# Reading a nanobody interface with FlgN

The starting design is a nanobody modelled against the helices of FlgN, a flagella synthesis protein from Desulfuromonadia. All structures and binding outcomes here come from computation, not measurement.

Target sequence: MDILLEKSLDQYRQIIEHAGQLEQLLSNGDPEQLRQYTMRLNQLQEEAGLHDQQLLAEIARDSARWQAHPLFQQRMQLLEQIMEMNNLLLPRIHGMMAVTGAELAQLKEGRTALSGYHPNAGRPKKSIRGVG

Starting nanobody: QVQLVESGGGLAKPGGSLRLSCVATGTIDKIYAMGWYRQAPGKDRELVAEIASDGNTTYADSVKGRFTISRDDAKNAVYLQMSDLKSEDTAVYYCNILAQERSGGVKFGFDYWGQGTRVTVSS

Structure prediction before any mutation:
């Protein structure tokens, strides 16, 4: 059990640290760095969520013991931070990526016009539309 | 946000009965366990009863045969039927739920606690 709780704590600390770096990029960061950090944050959170399924199943076998454990209490404090950060940070990330995506699409259309026609199967020029 | 709303506490005489209810509101995804803990003045919080997602129940020895835990999954609710109440059952009773909640498109695991409902058993 301690190994499962320590892994959860490590994952949550990585999420918090990464979200802090991403918040700095929202102010004055490179659009490609913003995209890369957002993808990594999503991956870290997904991995932590999958681990949480295993952790909660094991905790439920002896809930009173493990919910009182100091590592579990520390985990809950970190999780509250993650919930607050997601509420405040994610709308800002999505807004910035939408603006950045539109800017990249404009540049790509200009560059495509300069390079001329290419034979990709009749597909109209597609701009990058990746949000997160 | 998940919140737990407890009800059903109050004053009872020895040998009497009370039924505690706890309803979880908000964006709960998967529940792993639901239960009741209690804390008497000057004592540590202790498990009273718990029901796991597989239906398995656990009771403290002091309440076996007198208390029955049950759940209603459609309402995300857990109940504690307390019968043959004794003065030793006087405490604040806390609902507890171990569950996942979605945040940022990801499911995280939480323990949730109610604010507590007071049960007093006195002659």
């Amino acid at each position: 059990m301690d190994i499962l709780l320590e892994k959860s704590l490590d994952q949550y600390r990585q999420i918090i640290e990464h979200a802090g770096q991403l918040e700095q990029l929202l102010s004055n960061g490179d659009p490609e760095q913003l995209r890369q950090y957002t993808m990594r944050l999503n991956q870290l959170q997904e991995e932590a969520g999958l681990h949480d399924q295993q952790l909660l199943a094991e905790i439920a076998r002896d809930s009173a013991r493990w919910q009182a454990h100091p590592l579990f209490q520390q985990r809950m404090q970190l999780l509250e931070q993650i919930m607050e950060m997601n509420n405040l940070l994610l709308p800002r990330i999505h807004g910035m990526m939408a603006v950045t995506g539109a800017e990249l699409a404009q540049l790509k259309e200009g560059r495509t016009a300069l390079s001329g026609y290419h034979p990709n199967a009749g597909r109209p020029k597609k701009s990058i539309r990746g949000v997160g | 946000q998940v919140q737990l709303v407890e009800s059903g506490g109050g004053l009872a005489k020895p040998g009497g009965s009370l039924r505690l209810s706890c309803v979880a509101t908000g964006t709960i995804d998967k529940i792993y366990a639901m239960g009741w803990y209690r804390q008497a003045p000057g004592k540590d919080r202790e498990l009273v009863a718990e029901i796991a997602s597989d239906g398995n129940t656990t009771y403290a020895d002091s309440v076996k045969g007198r208390f029955t835990i049950s759940r209603d999954d459609a309402k995300n609710a857990v109940y504690l039927q307390m019968s043959d109440l004794k003065s030793e059952d006087t405490a604040v009773y806390y609902c507890n739920i171990l569950a996942q909640e979605r945040s940022g498109g990801v499911k995280f695991g939480f323990d949730y606690w109610g604010q507590g409902t007071r049960v007093t058993v006195s002659s």

Residues are numbered sequentially along each chain, without an antibody numbering scheme. The binder's CDR3 loop supplies most of the interface, setting L98, F108 and F110 against largely hydrophobic surfaces. Y32 in CDR1, E50 in CDR2 and Y37 in the framework meet the target between its L56 and A64. The starting design is the first running best.

## 1. G109->P/F110->P

The backbone of the binder's G109 hydrogen-bonds to the target's D52 and R75, while F110 rests on the target's M76, L79 and M83. Claim: this mutant is a better binder than the running best. Agree or disagree?

Disagree; it is predicted to bind far worse, with no reliable pose. Proline restricts the backbone and lacks an amide hydrogen, so it may disrupt the hydrogen bonding just as the aromatic packing next door is removed.

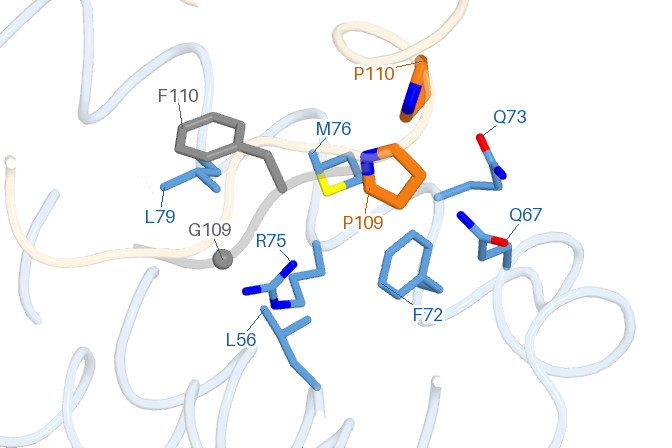
G109->P/F110->P overlaid on the earlier pose, with old side chains gray, new ones orange and target residues, including R75, M76 and L79, blue. Only one of the repeated predictions is pictured each time, with dashes for its possible hydrogen bonds; a bond that most other predictions lack is treated as absent in the text.

## 2. E50->L/Q100->K/G104->N

The binder's E50 hydrogen-bonds to the target's S63, Q100 grazes the target's G49, D52, Q53 and L56, and G104 has no lasting contact. How would you characterise the effect on binding?

Strongly unfavourable: predicted binding suffers, and the placement becomes uncertain. Leucine's side chain cannot hydrogen-bond to the target's S63, a plausible cost, though the other substitutions may contribute.

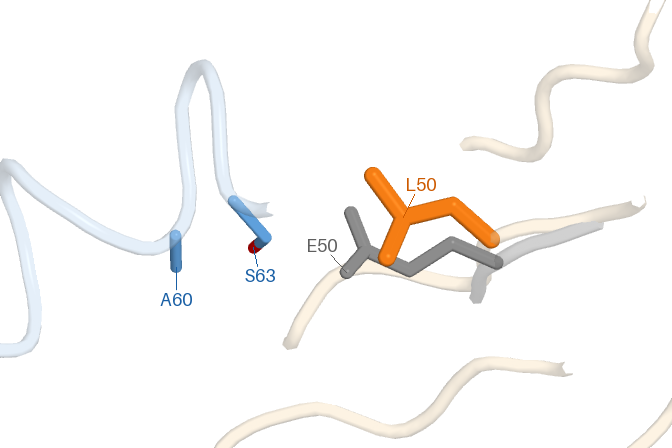
E50->L overlaid on the earlier pose, beside the target's A60 and S63.

## 3. G104->S/G109->R

The binder's G104 has no steady partner, whereas G109 bonds through its backbone to the target's D52 and R75. Relative to the running best, would this mutant be expected to raise or lower binding?

Lower it greatly, most likely; no dependable pose emerges. Glycine lets a backbone approach closely, and arginine at binder position 109 may crowd that approach while bringing positive charge near the target's R75.

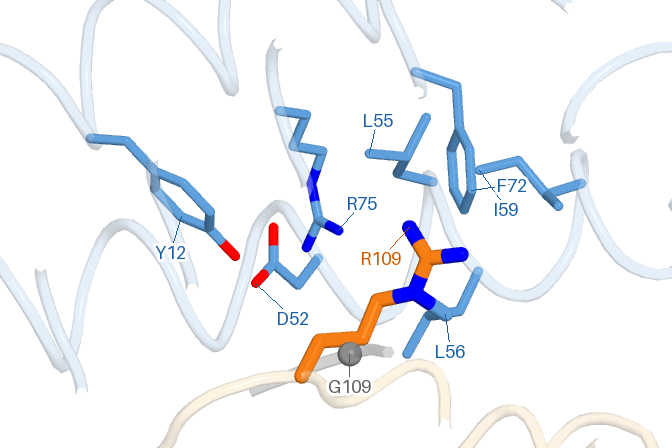
G109->R with the target's D52, L56, F72 and R75.

## 4. L98->Y/S103->H

The binder's L98 nestles against the target's L56, I59 and A60, and S103 touches the target's M83. Claim: this mutant outperforms the running best. Agree or disagree?

Disagree; modelled binding is much worse, and the complex is unresolved. Tyrosine may be too long and flat for a site that accommodates leucine, although histidine's share is unknown.

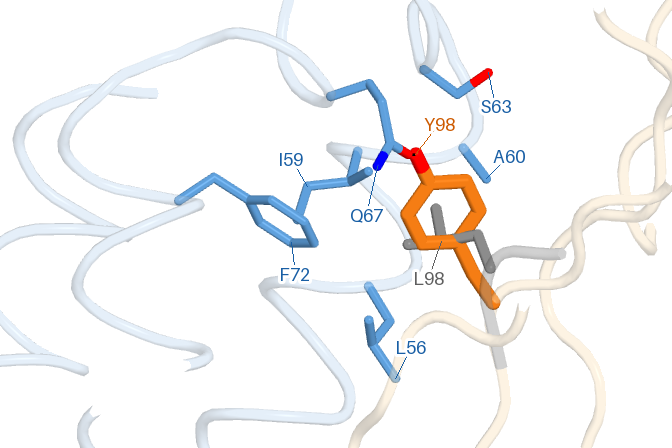
L98->Y near the target's L56, I59 and A60.

## 5. Y32->W/L98->F/G109->A

The binder's Y32 lies on the target's L56 and A57, L98 on the target's L56, I59 and A60, and G109 bonds to the target's D52 and R75. What is the effect on binding?

Very unfavourable: computed binding falls sharply, without a trustworthy pose. Each substitution adds bulk at an existing contact, so crowding is a reasonable guess.

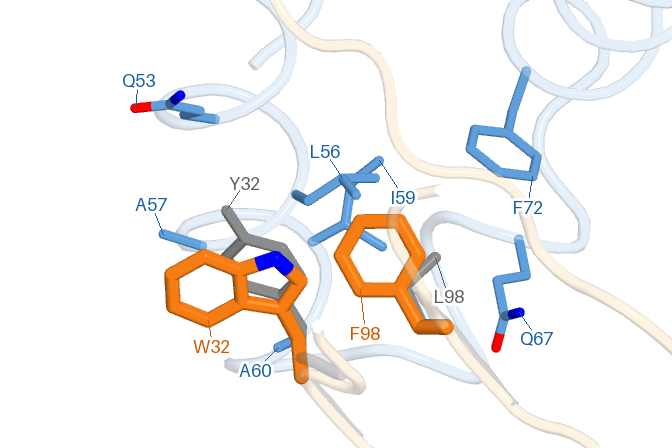
Y32->W/L98->F overlaid on the earlier pose, around the target's L56, A57, I59 and A60.

## 6. N96->H/L98->H/G104->R

The binder's N96 hydrogen-bonds to the target's Q67, L98 covers the target's L56, I59 and A60, and G104 makes no regular contact. Would you expect binding to rise or fall?

Fall, most likely, and the model cannot place the mutant with confidence. Histidine is a polar replacement on leucine's hydrophobic patch and may also alter the bond to the target's Q67. The arginine cannot be judged separately.

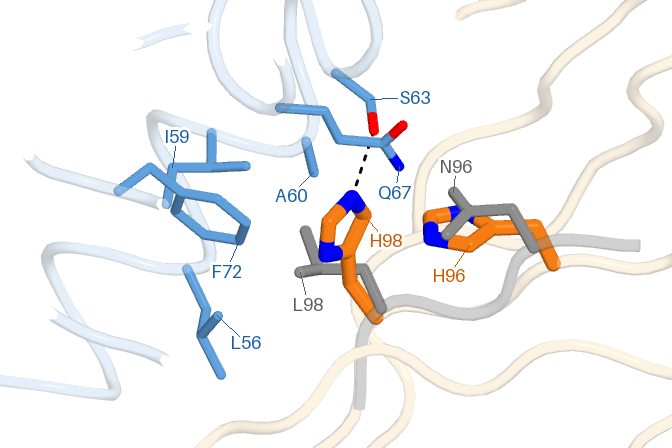
N96->H/L98->H with the target's L56, I59, A60 and Q67.

## 7. Y32->A/L98->V

The binder's Y32 and L98 together cover the target's L56, A57, I59 and A60. Claim: smaller side chains here make a better binder. Agree or disagree?

Disagree; the prediction is worse binding. A32 keeps only the target's L56, and V98 only its I59. The binder's F108 also loses the target's I15 and Q45. New contacts from the binder's E50, Q100 and E101 apparently cannot offset the thinner packing.

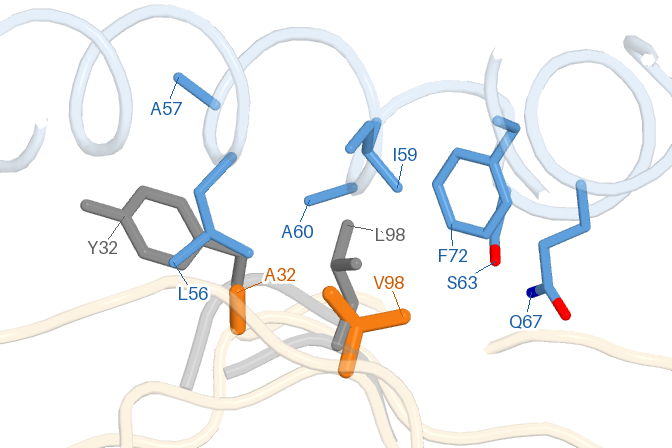
Y32->A/L98->V facing the target's L56, A57, I59 and A60.

## 8. Y32->Q/A33->S/S103->W

The binder's Y32 contacts the target's L56 and A57, A33 brushes the target's A60 and S63, and S103 meets the target's M83. How does binding respond?

Unfavourably: predicted binding drops. W103 reaches the target's M83, N86 and N87, hydrogen-bonding to the last, while S33 changes little. However, Q32 loses the target's A57, and L98 trades the target's L56 for Q67. Weaker packing there may outweigh what tryptophan adds.

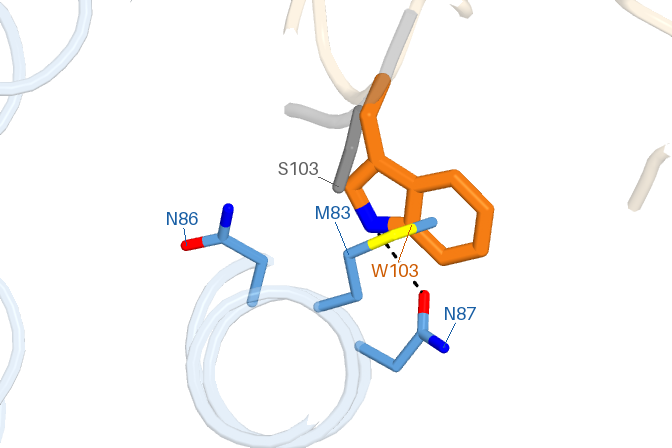
S103->W beside the target's M83, N86 and N87.

## 9. G104->R/V106->Y

The binder's G104 has no stable contact, and V106 touches the target's Q45. Should this mutant raise or lower binding?

Raise it, most likely, and it becomes the running best. R104 hydrogen-bonds to the target's N87 and lies against its L90 and P91. Y106 hydrogen-bonds to the target's N42 and spreads over N42, Q45 and E46. Although the binder's F108 loses the target's I15, long side chains with polar tips seem to extend the interface usefully. Either substitution, or both, could be responsible.

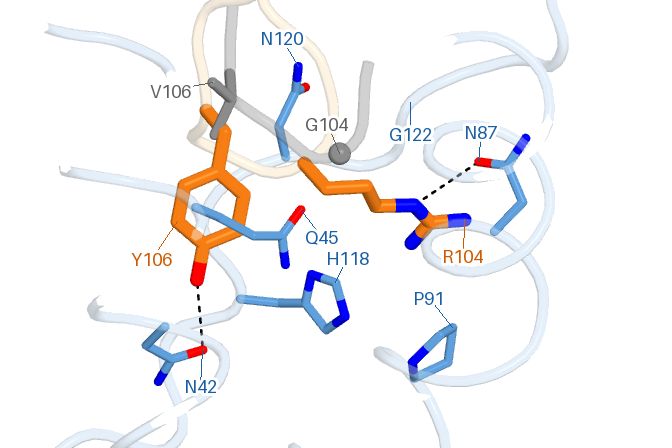
G104->R/V106->Y with the target's N42, Q45, N87 and P91.

## 10. Y106->R/K107->I

The binder's Y106 bonds to the target's N42 and covers N42, Q45 and E46, while K107 skims the target's G49 and D52. Claim: this mutant improves on the running best. Agree or disagree?

Disagree; it is predicted to be far worse. R106 hydrogen-bonds to the target's N42 and Q45 but packs only against Q45, and I107 hardly engages. The binder's S103 and R104 lose the target's M83 and P91 respectively, while F108 gains M83. Removing lysine near the target's acidic D52 may matter, but these contacts do not readily explain so large a drop.

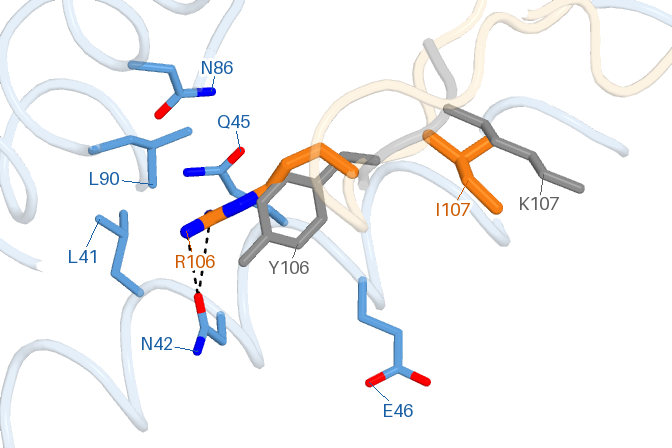
Y106->R/K107->I near the target's N42, Q45 and E46.

## 11. R102->G/S103->G/F108->Y

The binder's R102 has no steady partner, S103 touches the target's M83, and F108 sits among the target's Y12, Q45, L79 and I82. How would you describe the effect on binding?

Favourable: modelled binding improves, making this the running best. Y108 keeps the ring's contacts, regains the target's I15 and hydrogen-bonds to its Q45. Tyrosine plausibly suits a hydrophobic pocket with a polar rim. The binder's Q100 also gains the target's Q53, while R104 leaves the target's L90 and P91. Neither glycine makes a lasting contact, though both might help the loop settle.

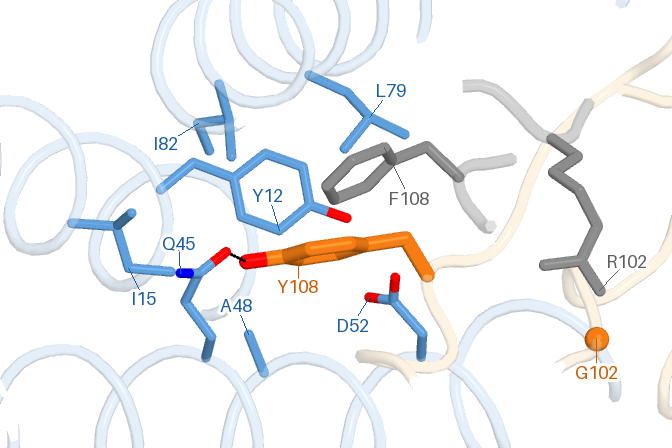
R102->G/F108->Y, with the target's Y12, I15, Q45, L79 and I82.

## 12. G105->A/Y106->S

The binder's G105 has no consistent contact, and Y106 engages the target's N42, Q45 and E46. Is binding expected to go up or down?

Neither; it would likely stay about the same, and the running best stands. A105 finds no partner and S106 keeps only the target's Q45, while the binder's R104 and Y108 pick up the target's M83. That gain may compensate, or the tyrosine at 106 may matter less than its contacts suggest.

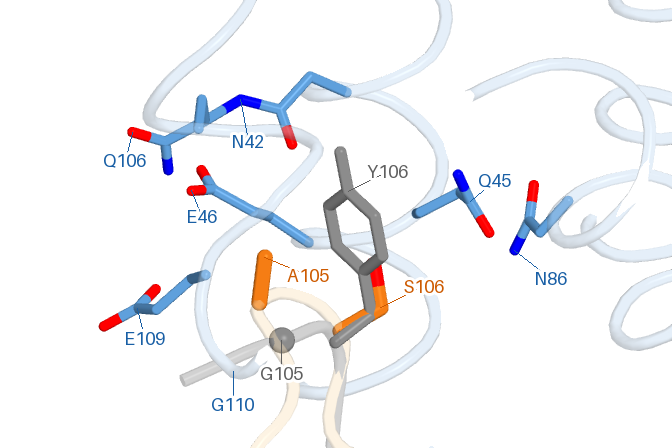
G105->A/Y106->S near the target's N42, Q45 and E46.

## 13. Y32->F/G105->R

The binder's Y32 rests on the target's L56 and A57, while G105 has no regular partner. Claim: this mutant binds better than the running best. Agree or disagree?

Agree, it is predicted to bind better and becomes the running best. F32 keeps the ring's contacts and adds the target's Q53. R105 leans on the target's N42 and forms a salt bridge with its E46, and Y108 gains the target's M83. Charge pairing and preserved aromatic packing are both plausible contributors.

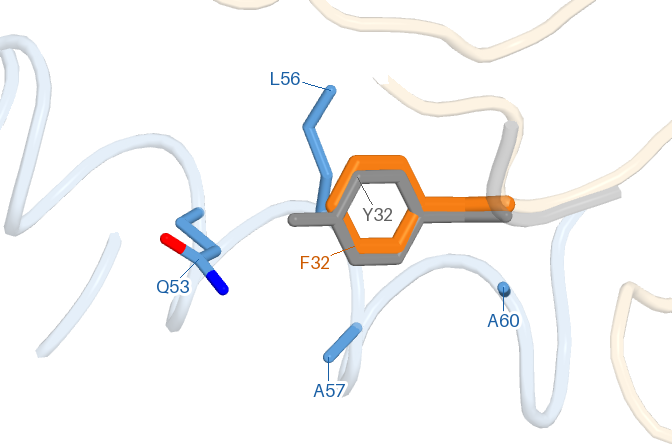
Y32->F against the target's Q53, L56 and A57.

## 14. S53->N/R105->G/K107->Q

The binder's S53 has no steady contact, R105 meets the target's N42 and E46, and K107 lightly touches the target's G49 and D52. What happens to binding?

The effect is strongly unfavourable: computed binding falls a long way. G105 loses the packing and salt bridge, N53 finds no partner and Q107 stays marginal, though the binder's A33 gains the target's A60. Removing positive charge near the target's E46 and D52 is a likely cause.

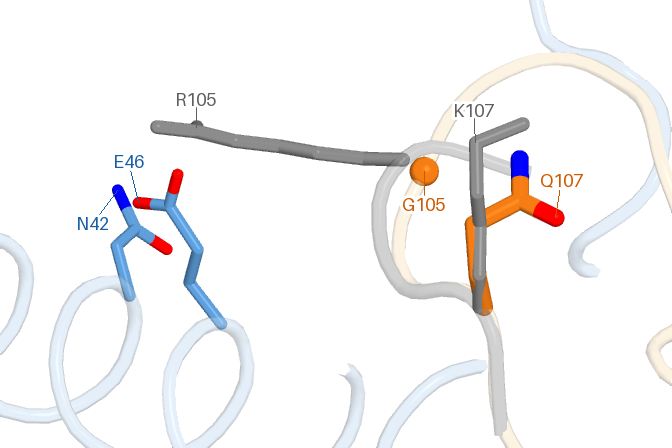
R105->G/K107->Q with the target's N42 and E46.

## 15. F32->M/F110->L

The binder's F32 covers the target's Q53, L56 and A57, and F110 lies on the target's L79 and M83. Would this mutant raise or lower expected binding?

Lower it sharply, most likely, leaving no convincing pose. Both replacements are hydrophobic, so the broad, rigid shape of a ring may matter at one or both sites.

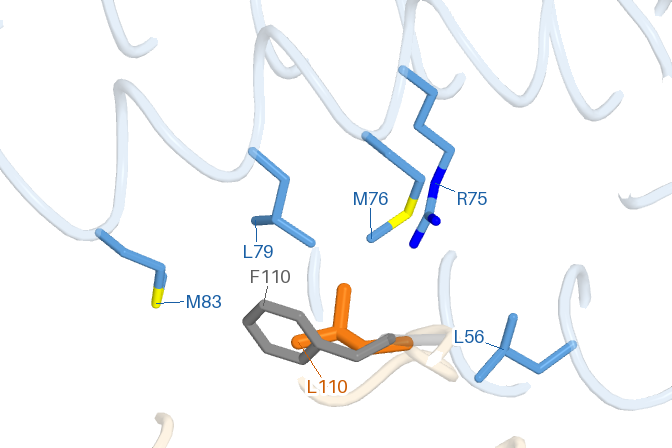
F110->L overlaid on the earlier pose, near the target's M76, L79 and M83.

## 16. L98->F/Y106->G

The binder's L98 fits against the target's L56, I59 and A60, and Y106 engages the target's N42, Q45 and E46. Claim: this mutant beats the running best. Agree or disagree?

Disagree; predicted binding is far worse, and the pose is uncertain. Since mutant 12 tolerates serine at binder position 106, suspicion falls on the bulkier F98, although glycine could also loosen the loop.

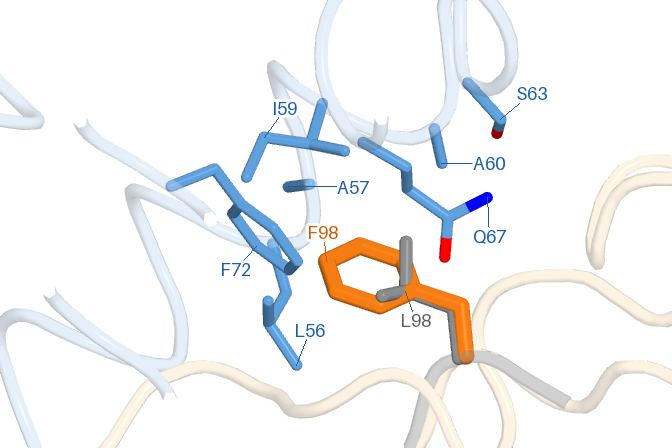
L98->F overlaid on the earlier pose, beside the target's L56, I59 and A60.

## What this target wants

The best design overall is mutant 13, which carries Y32->F/R102->G/S103->G/G104->R/G105->R/V106->Y/F108->Y. It is predicted to bind far better than the start, with a confidently modelled interface.

Final nanobody: QVQLVESGGGLAKPGGSLRLSCVATGTIDKIFAMGWYRQAPGKDRELVAEIASDGNTTYADSVKGRFTISRDDAKNAVYLQMSDLKSEDTAVYYCNILAQEGGRRYKYGFDYWGQGTRVTVSS

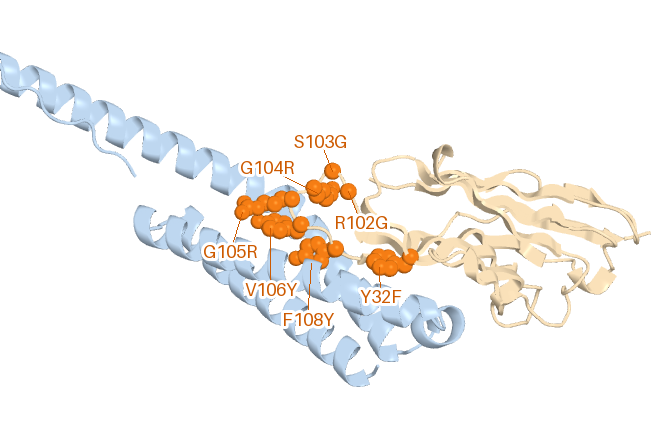
The whole final complex, with the target pale blue, the binder pale orange and side chains that differ from the start as orange spheres.

Because substitutions always come in groups, lessons about single positions are inferences. The predictions favour a hydrophobic core on the binder: phenylalanine at 32 and leucine at 98 around the target's L56, tyrosine at 108 among the target's Y12, I15, L79 and I82 with a hydrogen bond to its Q45, and phenylalanine at 110 on the target's L79 and M83. Glycine at 109 keeps the backbone bonded to the target's D52 and R75.

Around that core, the predictions favour polar partners: the binder's R105 for the target's E46, R104 for the target's N87, E50 for the target's S63, and Y37 and N96 for the target's Q67. Binder position 106 carries tyrosine but appears less demanding, and 102 and 103 accept glycine.

The predictions argue against replacing the binder's L98 or G109, giving up the rings at 32 and 110, or removing positive charge from 105 and 107. Every mutant containing one of those changes is predicted to bind worse.